Student: The target is Cupin, with this sequence: MHGTIDVSQAAAEELEKARTSPHGRSARALLHDGHLRHTLLAILDGEVLGDHLKPPAATLHVLSGTFVVRSDGPDLRLDAGQLAVLPGPRHDVTADGDSTGILTTLAD

The starting minibinder is: SIEEIVDSVIEYFEKRGVKKKDGEIVVDGESYIIPEFMAFVDDKFDEIAEEKGYDPFSKKVKKLRNDFTKKYSKEVYNQ

Modelled complex:
């Protein structure tokens, strides 16, 4: 049996990847279970990921640091431990401090 | 010129059949959500830049990469 994810270790690994990259961003699929997708995000302080159309169902759960999600509406600030539905129709995600989180989406 | 990086990155993804399908982006038969694809584009851009003798940590390459990744991922997703 495999497929158990140590989320804390995955977050630390992904953050290190972001720190060594010239662009300061890293994203990796953690789990696919049928339609369900969990994706780990690691974004260094001040870096931005996005400016794209939101999928129909998407949530962000912050593991460490802070993400500021910008869209057509008010900014959504998520601190470590918080979970929220991502705003649409378009958004970007900026890190305030080196940050990690899990993006959960439905495929298909 | 530095724009040769952009051409090579586009060629890389086009040869691998980049397309939007079911709200995700498919490259070489594998599906990516947009943040994953953007990271992939960033990684490939920096790799190709280095192969061509450019410094991916330089201000000029960073600006070109950031602008390209945002524009290209939007173009792929909106097709």
């Amino acid at each position: 049996m495999h497929g158990t994810i140590d989320v804390s270790q995955a977050a630390a690994e992904e953050l290190e990847k972001a720190r060594t990259s010239p662009h300061g961003r890293s994203a990796r699929a953690l789990l696919h279970d049928g339609h369900l997708r969990h994706t780990l995000l690691a974004i260094l302080d001040g870096e931005v990921l996005g400016d794209h159309l939101k999928p129909p169902a998407a949530t962000l759960h912050v593991l460490s640091g802070t993400f500021v999600v910008r869209s057509d509406g008010p900014d959504l600030r998520l601190d470590a431990g918080q979970l929220a539905v991502l705003p649409g129709p378009r958004h970007d995600v900026t890190a305030d401090g080196d940050s990690t989180g899990i993006l959960t989406t439905l495929a298909d | 010129s530095i724009e040769e990086i952009v051409d090579s990155v586009i060629e890389y993804f086009e040869k691998r059949g980049v397309k939007k399908k079911d709200g995700e982006i498919v490259v070489d038969g594998e599906s990516y959500i947009i943040p994953e694809f953007m990271a992939f584009v960033d990684d490939k851009f920096d790799e190709i830049a280095e192969e061509k003798g450019y410094d991916p940590f330089s201000k000029k390459v960073k600006k070109l990469r950031n602008d390209f990744t945002k524009k290209y991922s939007k173009e792929v997703y909106n097709q």

All structures and binding outcomes here are computed, not measured.

The binder's F57, in a loop, rests against the target's S21 and P22. What would you expect from F to W at position 57?

Tutor: Expect stronger binding, probably. W57 keeps both contacts and also reaches the target's T20, so the larger ring likely covers more of this surface. This mutant becomes the reference for what follows.

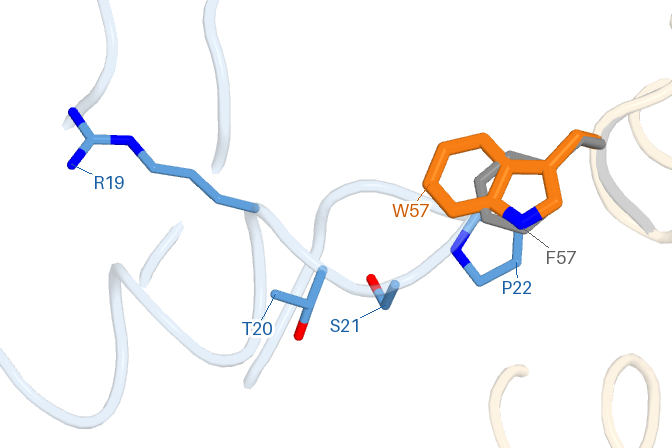
F to W at position 57, with the old side chain gray, the new one orange, and target residues R19, T20, S21 and P22 blue. In every panel, a dashed line is a polar contact in that particular model; the description keeps to bonds found in a majority of the models.

Student: The binder's K70, in helix 3, only grazes the target's G50. If I dropped K to S at position 70 from consideration, would I miss a better binder?

Tutor: Yes, keep it; it is predicted to bind better. S70 sits against the target's G50 and hydrogen bonds to the backbone of D51, while the binder's M38 gains contact with the target's H52. A short hydroxyl side chain seems well suited to approaching this loop's backbone. The reference now carries W57 and S70.

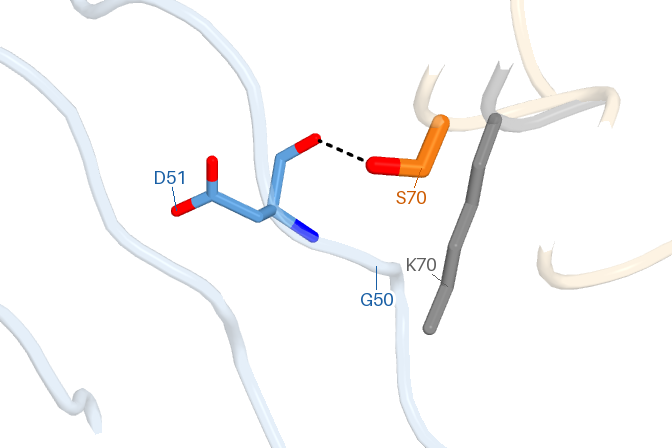
K to S at position 70, beside the target's G50 and D51.

Student: The binder's loop residue G23 has no steady contact with the target. Is binding diminished with G to W at position 23?

Tutor: Yes, greatly, in the prediction. W23 meets the target's P55 and P56, but the binder shifts, losing contacts that include the backbone hydrogen bond between its D22 and the target's D108. This loop may need glycine's small size or flexibility. G23 stays.

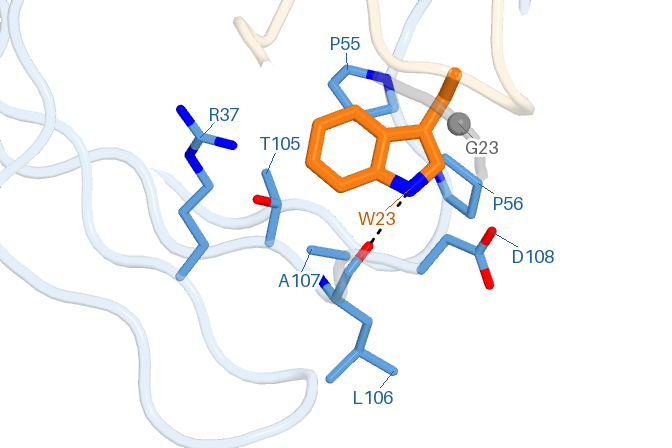
G to W at position 23, with target residues including P55, P56 and D108.

Student: The binder's A39, in helix 2, lightly brushes the target's H23 and A27. Would A to K at position 39 hurt how it sticks?

Tutor: Yes, it's predicted to hurt badly. K39 contacts the target's S26 and A27, but the binder's E36, S70 and K74 each lose a contact. A long, charged side chain probably fits poorly here and disturbs the surrounding interface, so the alanine remains.

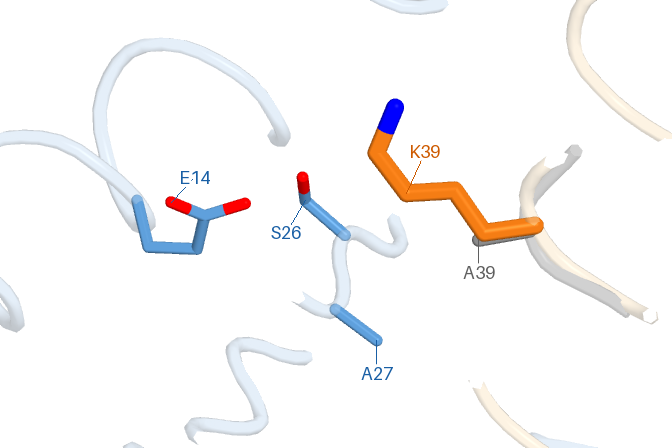
A to K at position 39, near the target's E14, S26 and A27.

Student: The binder's R65, in helix 3, lies against the target's H23, close to the like charge of its R25. What would you expect from R to D at position 65?

Tutor: Expect much weaker binding, likely. D65 touches and hydrogen bonds to the target's H23. The binder's D46 also bonds to that histidine, while its D43 stops doing so. Rearranging these bonds may cost more than relieving the repulsion gains. The reference keeps R65.

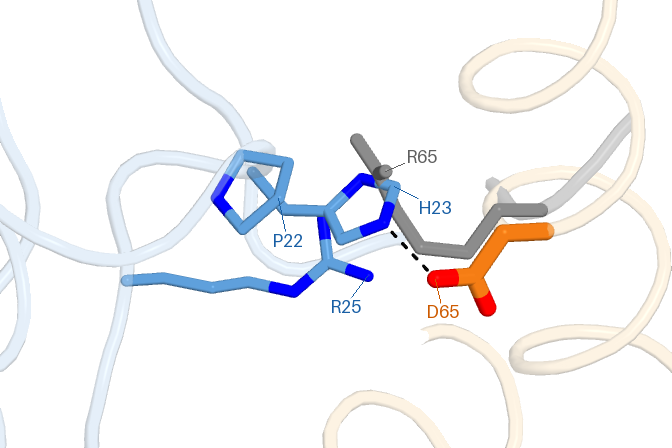
R to D at position 65, with the target's P22, H23 and R25.

Student: The binder's loop residue I33 touches the target's R37 and T39. Its K74, in helix 3, forms a salt bridge with the target's D51 and contacts H52. Would skipping the pair I to S at position 33 and K to M at position 74 mean missing a better binder?

Tutor: Yes, keep the pair; modelled binding improves. S33 hydrogen bonds to the target's T39, and M74 lies along its D51, H52 and L53. The new polar bond or methionine's nonpolar packing could be responsible, but this mutant cannot separate them. Both mutations join the reference.

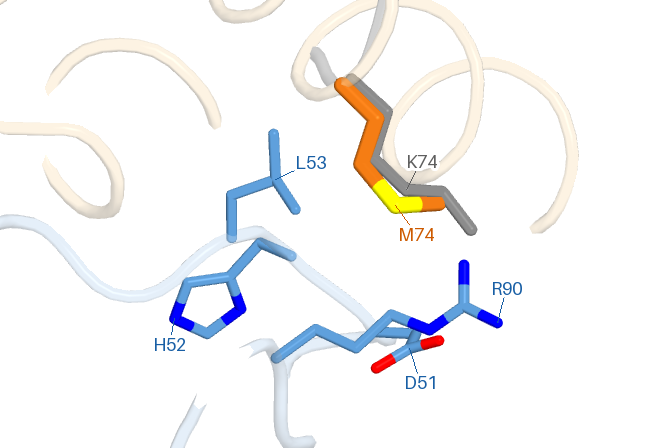
K to M at position 74, among the target's D51, H52, L53 and R90.

Student: The binder's W57 covers the target's T20, S21 and P22. Is binding diminished with W to N at position 57?

Tutor: Yes, predicted binding is diminished. N57 hardly reaches the target's P22. With tryptophan also ahead of phenylalanine, this patch appears to reward a broad ring. W57 stays.

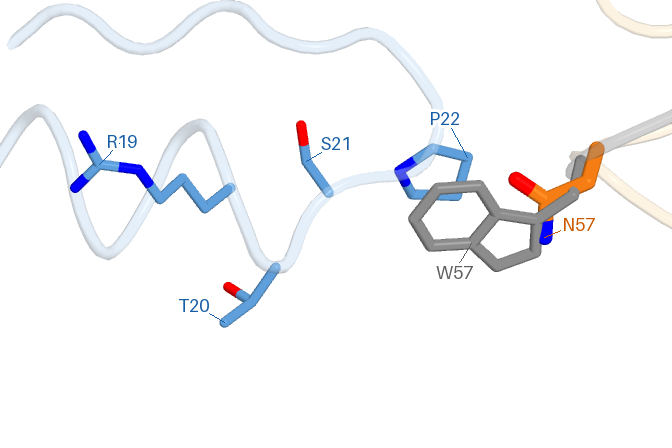
W to N at position 57, beside the target's R19 through P22.

Student: The binder's I34, in helix 2, leans on the target's H52, and its M74 spans the target's D51 through L53. Would I to Y at position 34 together with M to K at position 74 hurt?

Tutor: Yes, they should hurt a great deal. Y34 still meets the target's H52, but K74 only skims D51 and R90, and the binder's S70 loses its hydrogen bond. Lost methionine packing, tyrosine's bulk or both could be to blame. Neither mutation is kept.

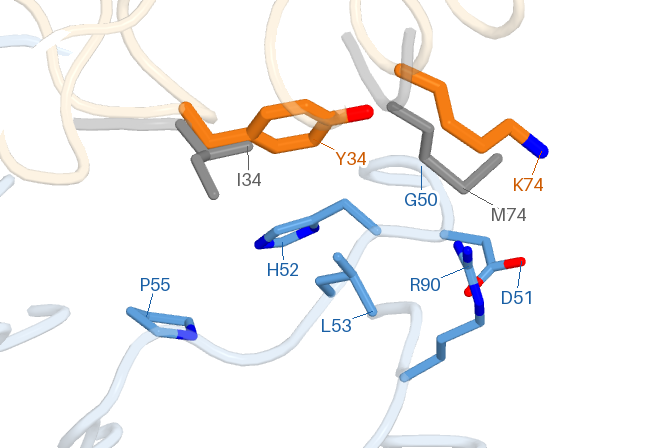
I to Y at position 34 and M to K at position 74, with target residues including D51, H52, L53 and R90.

Student: The binder's N66, in helix 3, hydrogen bonds to the target's R25. What would you expect from N to D at position 66?

Tutor: Expect roughly unchanged binding. D66 forms a salt bridge with that arginine, but the binder's R65 loses its hydrogen bond to the backbone of the target's P22. The gain and loss may cancel, and the reference retains N66.

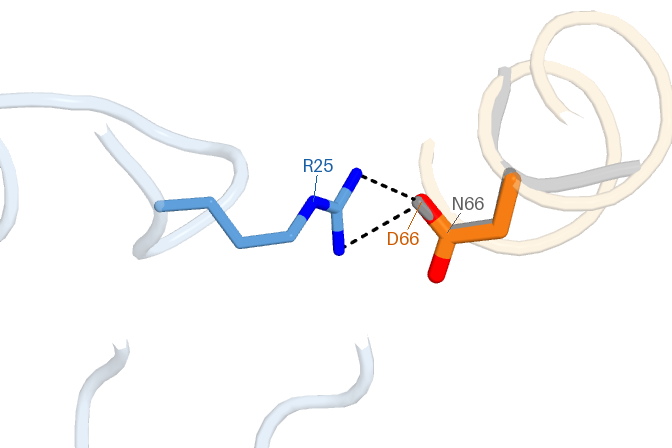
N to D at position 66, next to the target's R25.

Student: The binder's A39 makes only glancing contact with the target's H23 and A27. I'm tempted to drop A to L at position 39. Would I miss a better binder?

Tutor: No, drop it; computed binding declines steeply. L39 presses on the target's R25, S26 and A27, while the binder's E36 and R65 each lose an interaction. Since lysine also fares badly, the trouble is probably size more than charge. A39 stays.

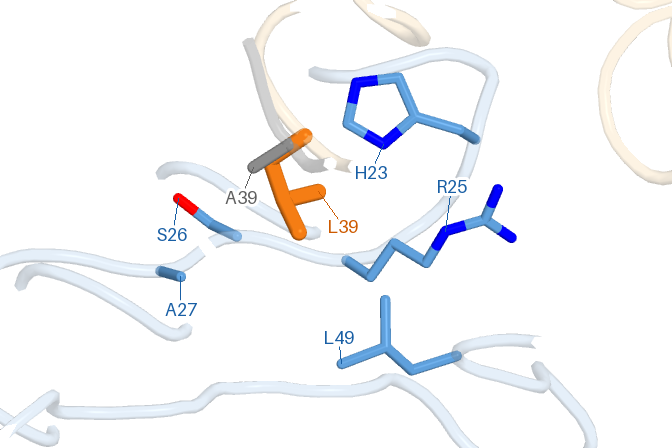
A to L at position 39, with target residues including R25, S26 and A27.

Student: The binder's M74 rests along the target's D51, H52 and L53. Is binding diminished with M to D at position 74?

Tutor: Yes, it is expected to weaken. D74 trades that packing for a salt bridge with the target's R90. The charge pair apparently cannot replace a longer, nonpolar side chain lying against the loop, so M74 remains.

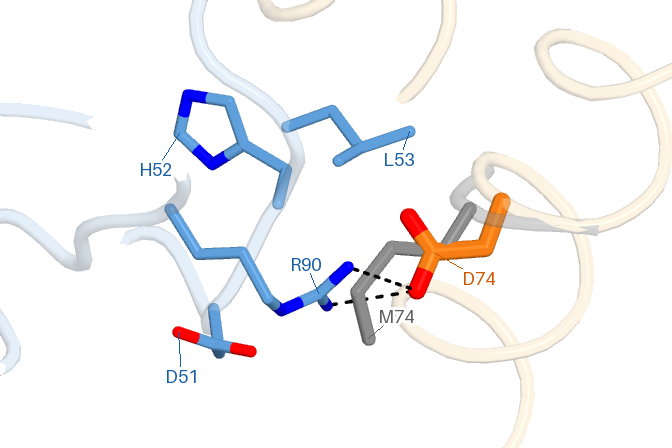
M to D at position 74, near the target's D51, H52, L53 and R90.

Student: The binder's D43, in helix 2, hydrogen bonds to the target's H23. Would D to L at position 43 hurt how it sticks?

Tutor: Yes, it's predicted to hurt severely. The mutant cannot be placed reliably on the target, so its contacts are unknown. Leucine's side chain cannot hydrogen bond, which plausibly explains the loss. D43 is retained.

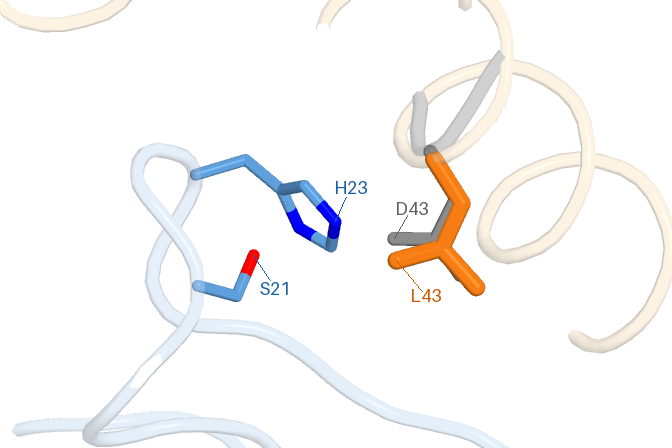
D to L at position 43, laid onto the reference's pose beside the target's S21 and H23.

Student: The binder's P35, early in helix 2, nestles against the target's L49 and L103. What would you expect from P to E at position 35?

Tutor: Expect weaker binding, likely. E35 still touches both leucines and adds a hydrogen bond to the target's H52, but the binder's M74 loses the target's L53. Placing a charge against nonpolar residues may cost more than the bond returns. The proline stays.

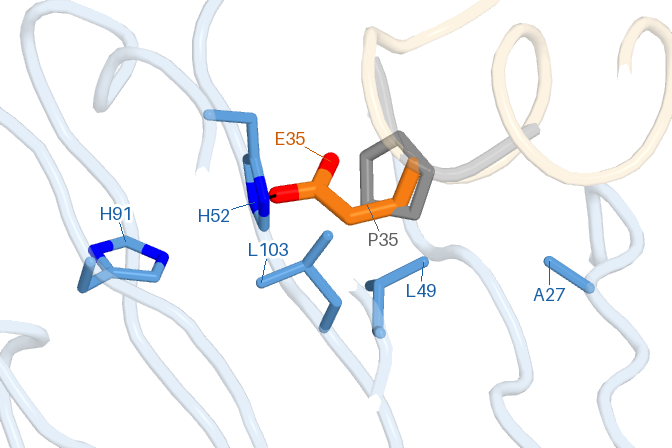
P to E at position 35, with target residues including L49, H52 and L103.

Student: The binder's D42, in helix 2, touches the target's H23 and forms a salt bridge with its R25. Would passing over D to Y at position 42 mean missing a better binder?

Tutor: No, leave it out; predicted binding falls sharply. No trustworthy arrangement of the complex emerges, so I can only infer that losing the negative charge, adding a bulky ring or both spoil the fit.

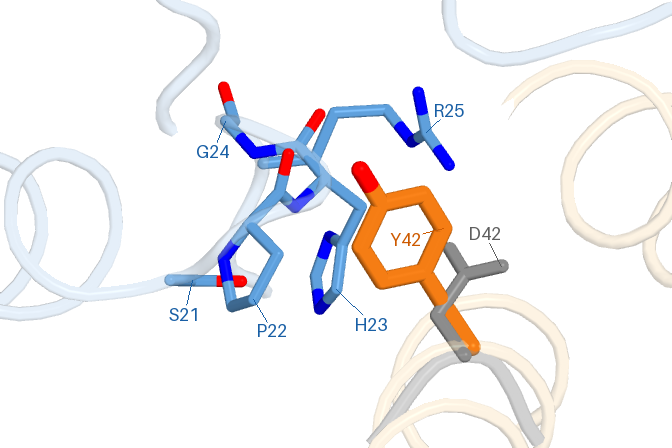
D to Y at position 42, overlaid on the reference's pose with the target's S21 through R25.

Student: Among the binder's loop residues, D22 touches the target's D108 and shares a backbone hydrogen bond with it, while P56 rests on the target's P22. Is binding diminished with D to R at position 22 plus P to Y at position 56?

Tutor: Yes, modelled binding is diminished. Both new residues keep those contacts, and R22 also reaches the target's own P56. However, the binder's E24 loses packing against the target's R37, and the binder's R65 loses its hydrogen bond. Those losses may matter, though neither mutation can be singled out. The reference is unchanged.

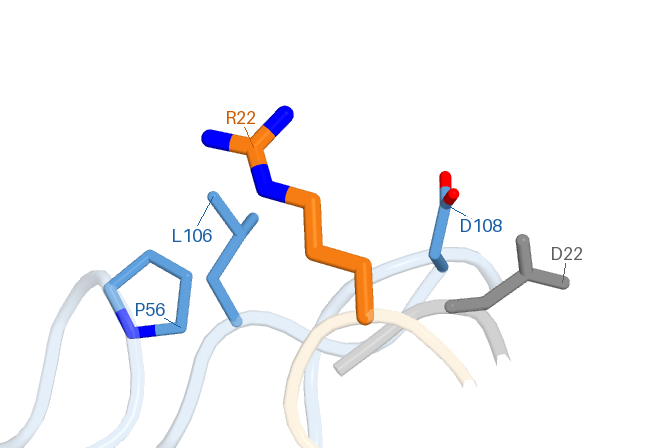
D to R at position 22, near the target's P56, L106 and D108.

Student: The binder's D43 hydrogen bonds to the target's H23. Its R65 touches that histidine and bonds to the backbone of the target's P22. Would D to F at position 43 with R to H at position 65 hurt?

Tutor: Yes, a large loss is predicted. H65 still contacts the histidine, but F43 scarcely does. Both hydrogen bonds disappear, as does the one from the binder's S70. The earlier leucine mutant suggests that replacing D43 could be enough, but H65 may contribute. Neither is carried forward.

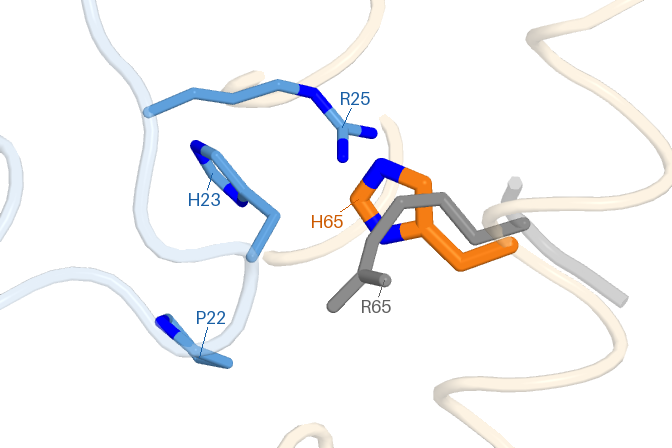
R to H at position 65, beside the target's P22, H23 and R25.

Student: The binder's P35 sits against the target's L49 and L103, and its K62, in helix 3, just grazes the target's P22. What would you expect from P to H at position 35 with K to I at position 62?

Tutor: Expect far weaker binding, probably. H35 hydrogen bonds to the target's H52 and contacts P55 and L103, but leaves L49, while I62 remains at the fringe. The contacts don't readily explain so large a drop. Proline's compact shape may matter, as the glutamate mutant suggests, but the two mutations aren't separated here. Neither is kept.

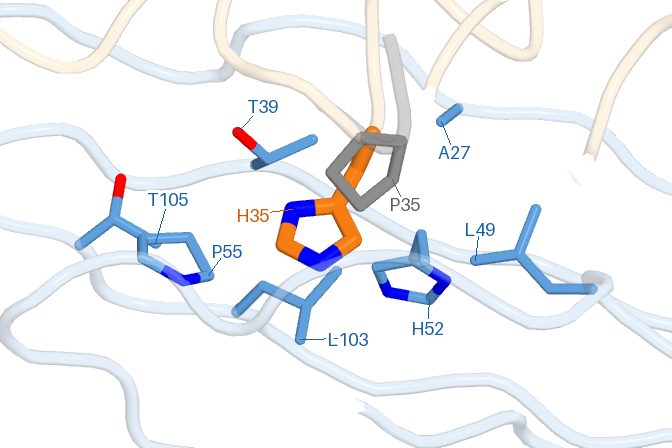
P to H at position 35, with target residues including L49, H52, P55 and L103.

Student: Which design comes out best overall?

Tutor: The one combining F to W at position 57, K to S at position 70, I to S at position 33 and K to M at position 74. It is predicted to bind far better than the starting design, and its interface is modelled with confidence.

Its sequence is: SIEEIVDSVIEYFEKRGVKKKDGEIVVDGESYSIPEFMAFVDDKFDEIAEEKGYDPWSKKVKKLRNDFTSKYSMEVYNQ

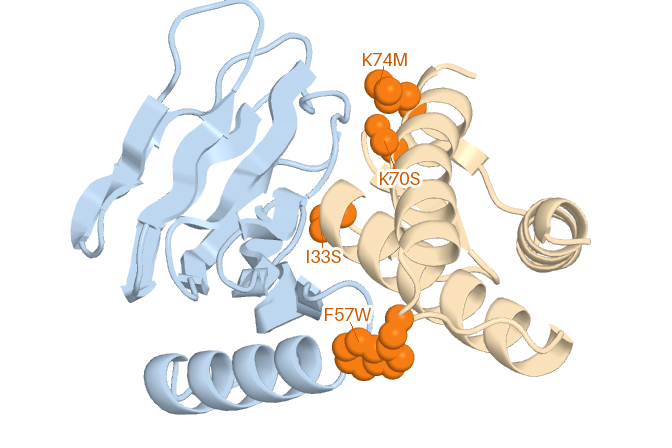
The final complex, with the target pale blue, the binder pale orange and the side chains that differ from the start as orange spheres.

Student: So what does this target want from a binder?

Tutor: Along the target's T20 through R25, the predictions favor a broad aromatic ring at binder position 57 and a polar network beside it. The binder's D42 pairs with the target's R25, its D43 bonds to the target's H23, and its R65 reaches the backbone of the target's P22. Binder position 66 accepts either asparagine or aspartate.

Along the target's L49 through L53, they favor a small hydrogen bond donor at binder position 70, methionine's nonpolar reach at 74, and a compact proline at 35, against the target's L49 and L103. Serine at 33 bonds to the target's T39, though its benefit is seen only together with M74.

The predictions argue against bulk at binder positions 23 and 39, large uncharged replacements for the aspartates at 42 and 43, a short polar residue at 57, and negative charge at 35, 65 or 74. Several mutants gain contacts and still lose predicted affinity, so weigh each new contact against what it displaces elsewhere.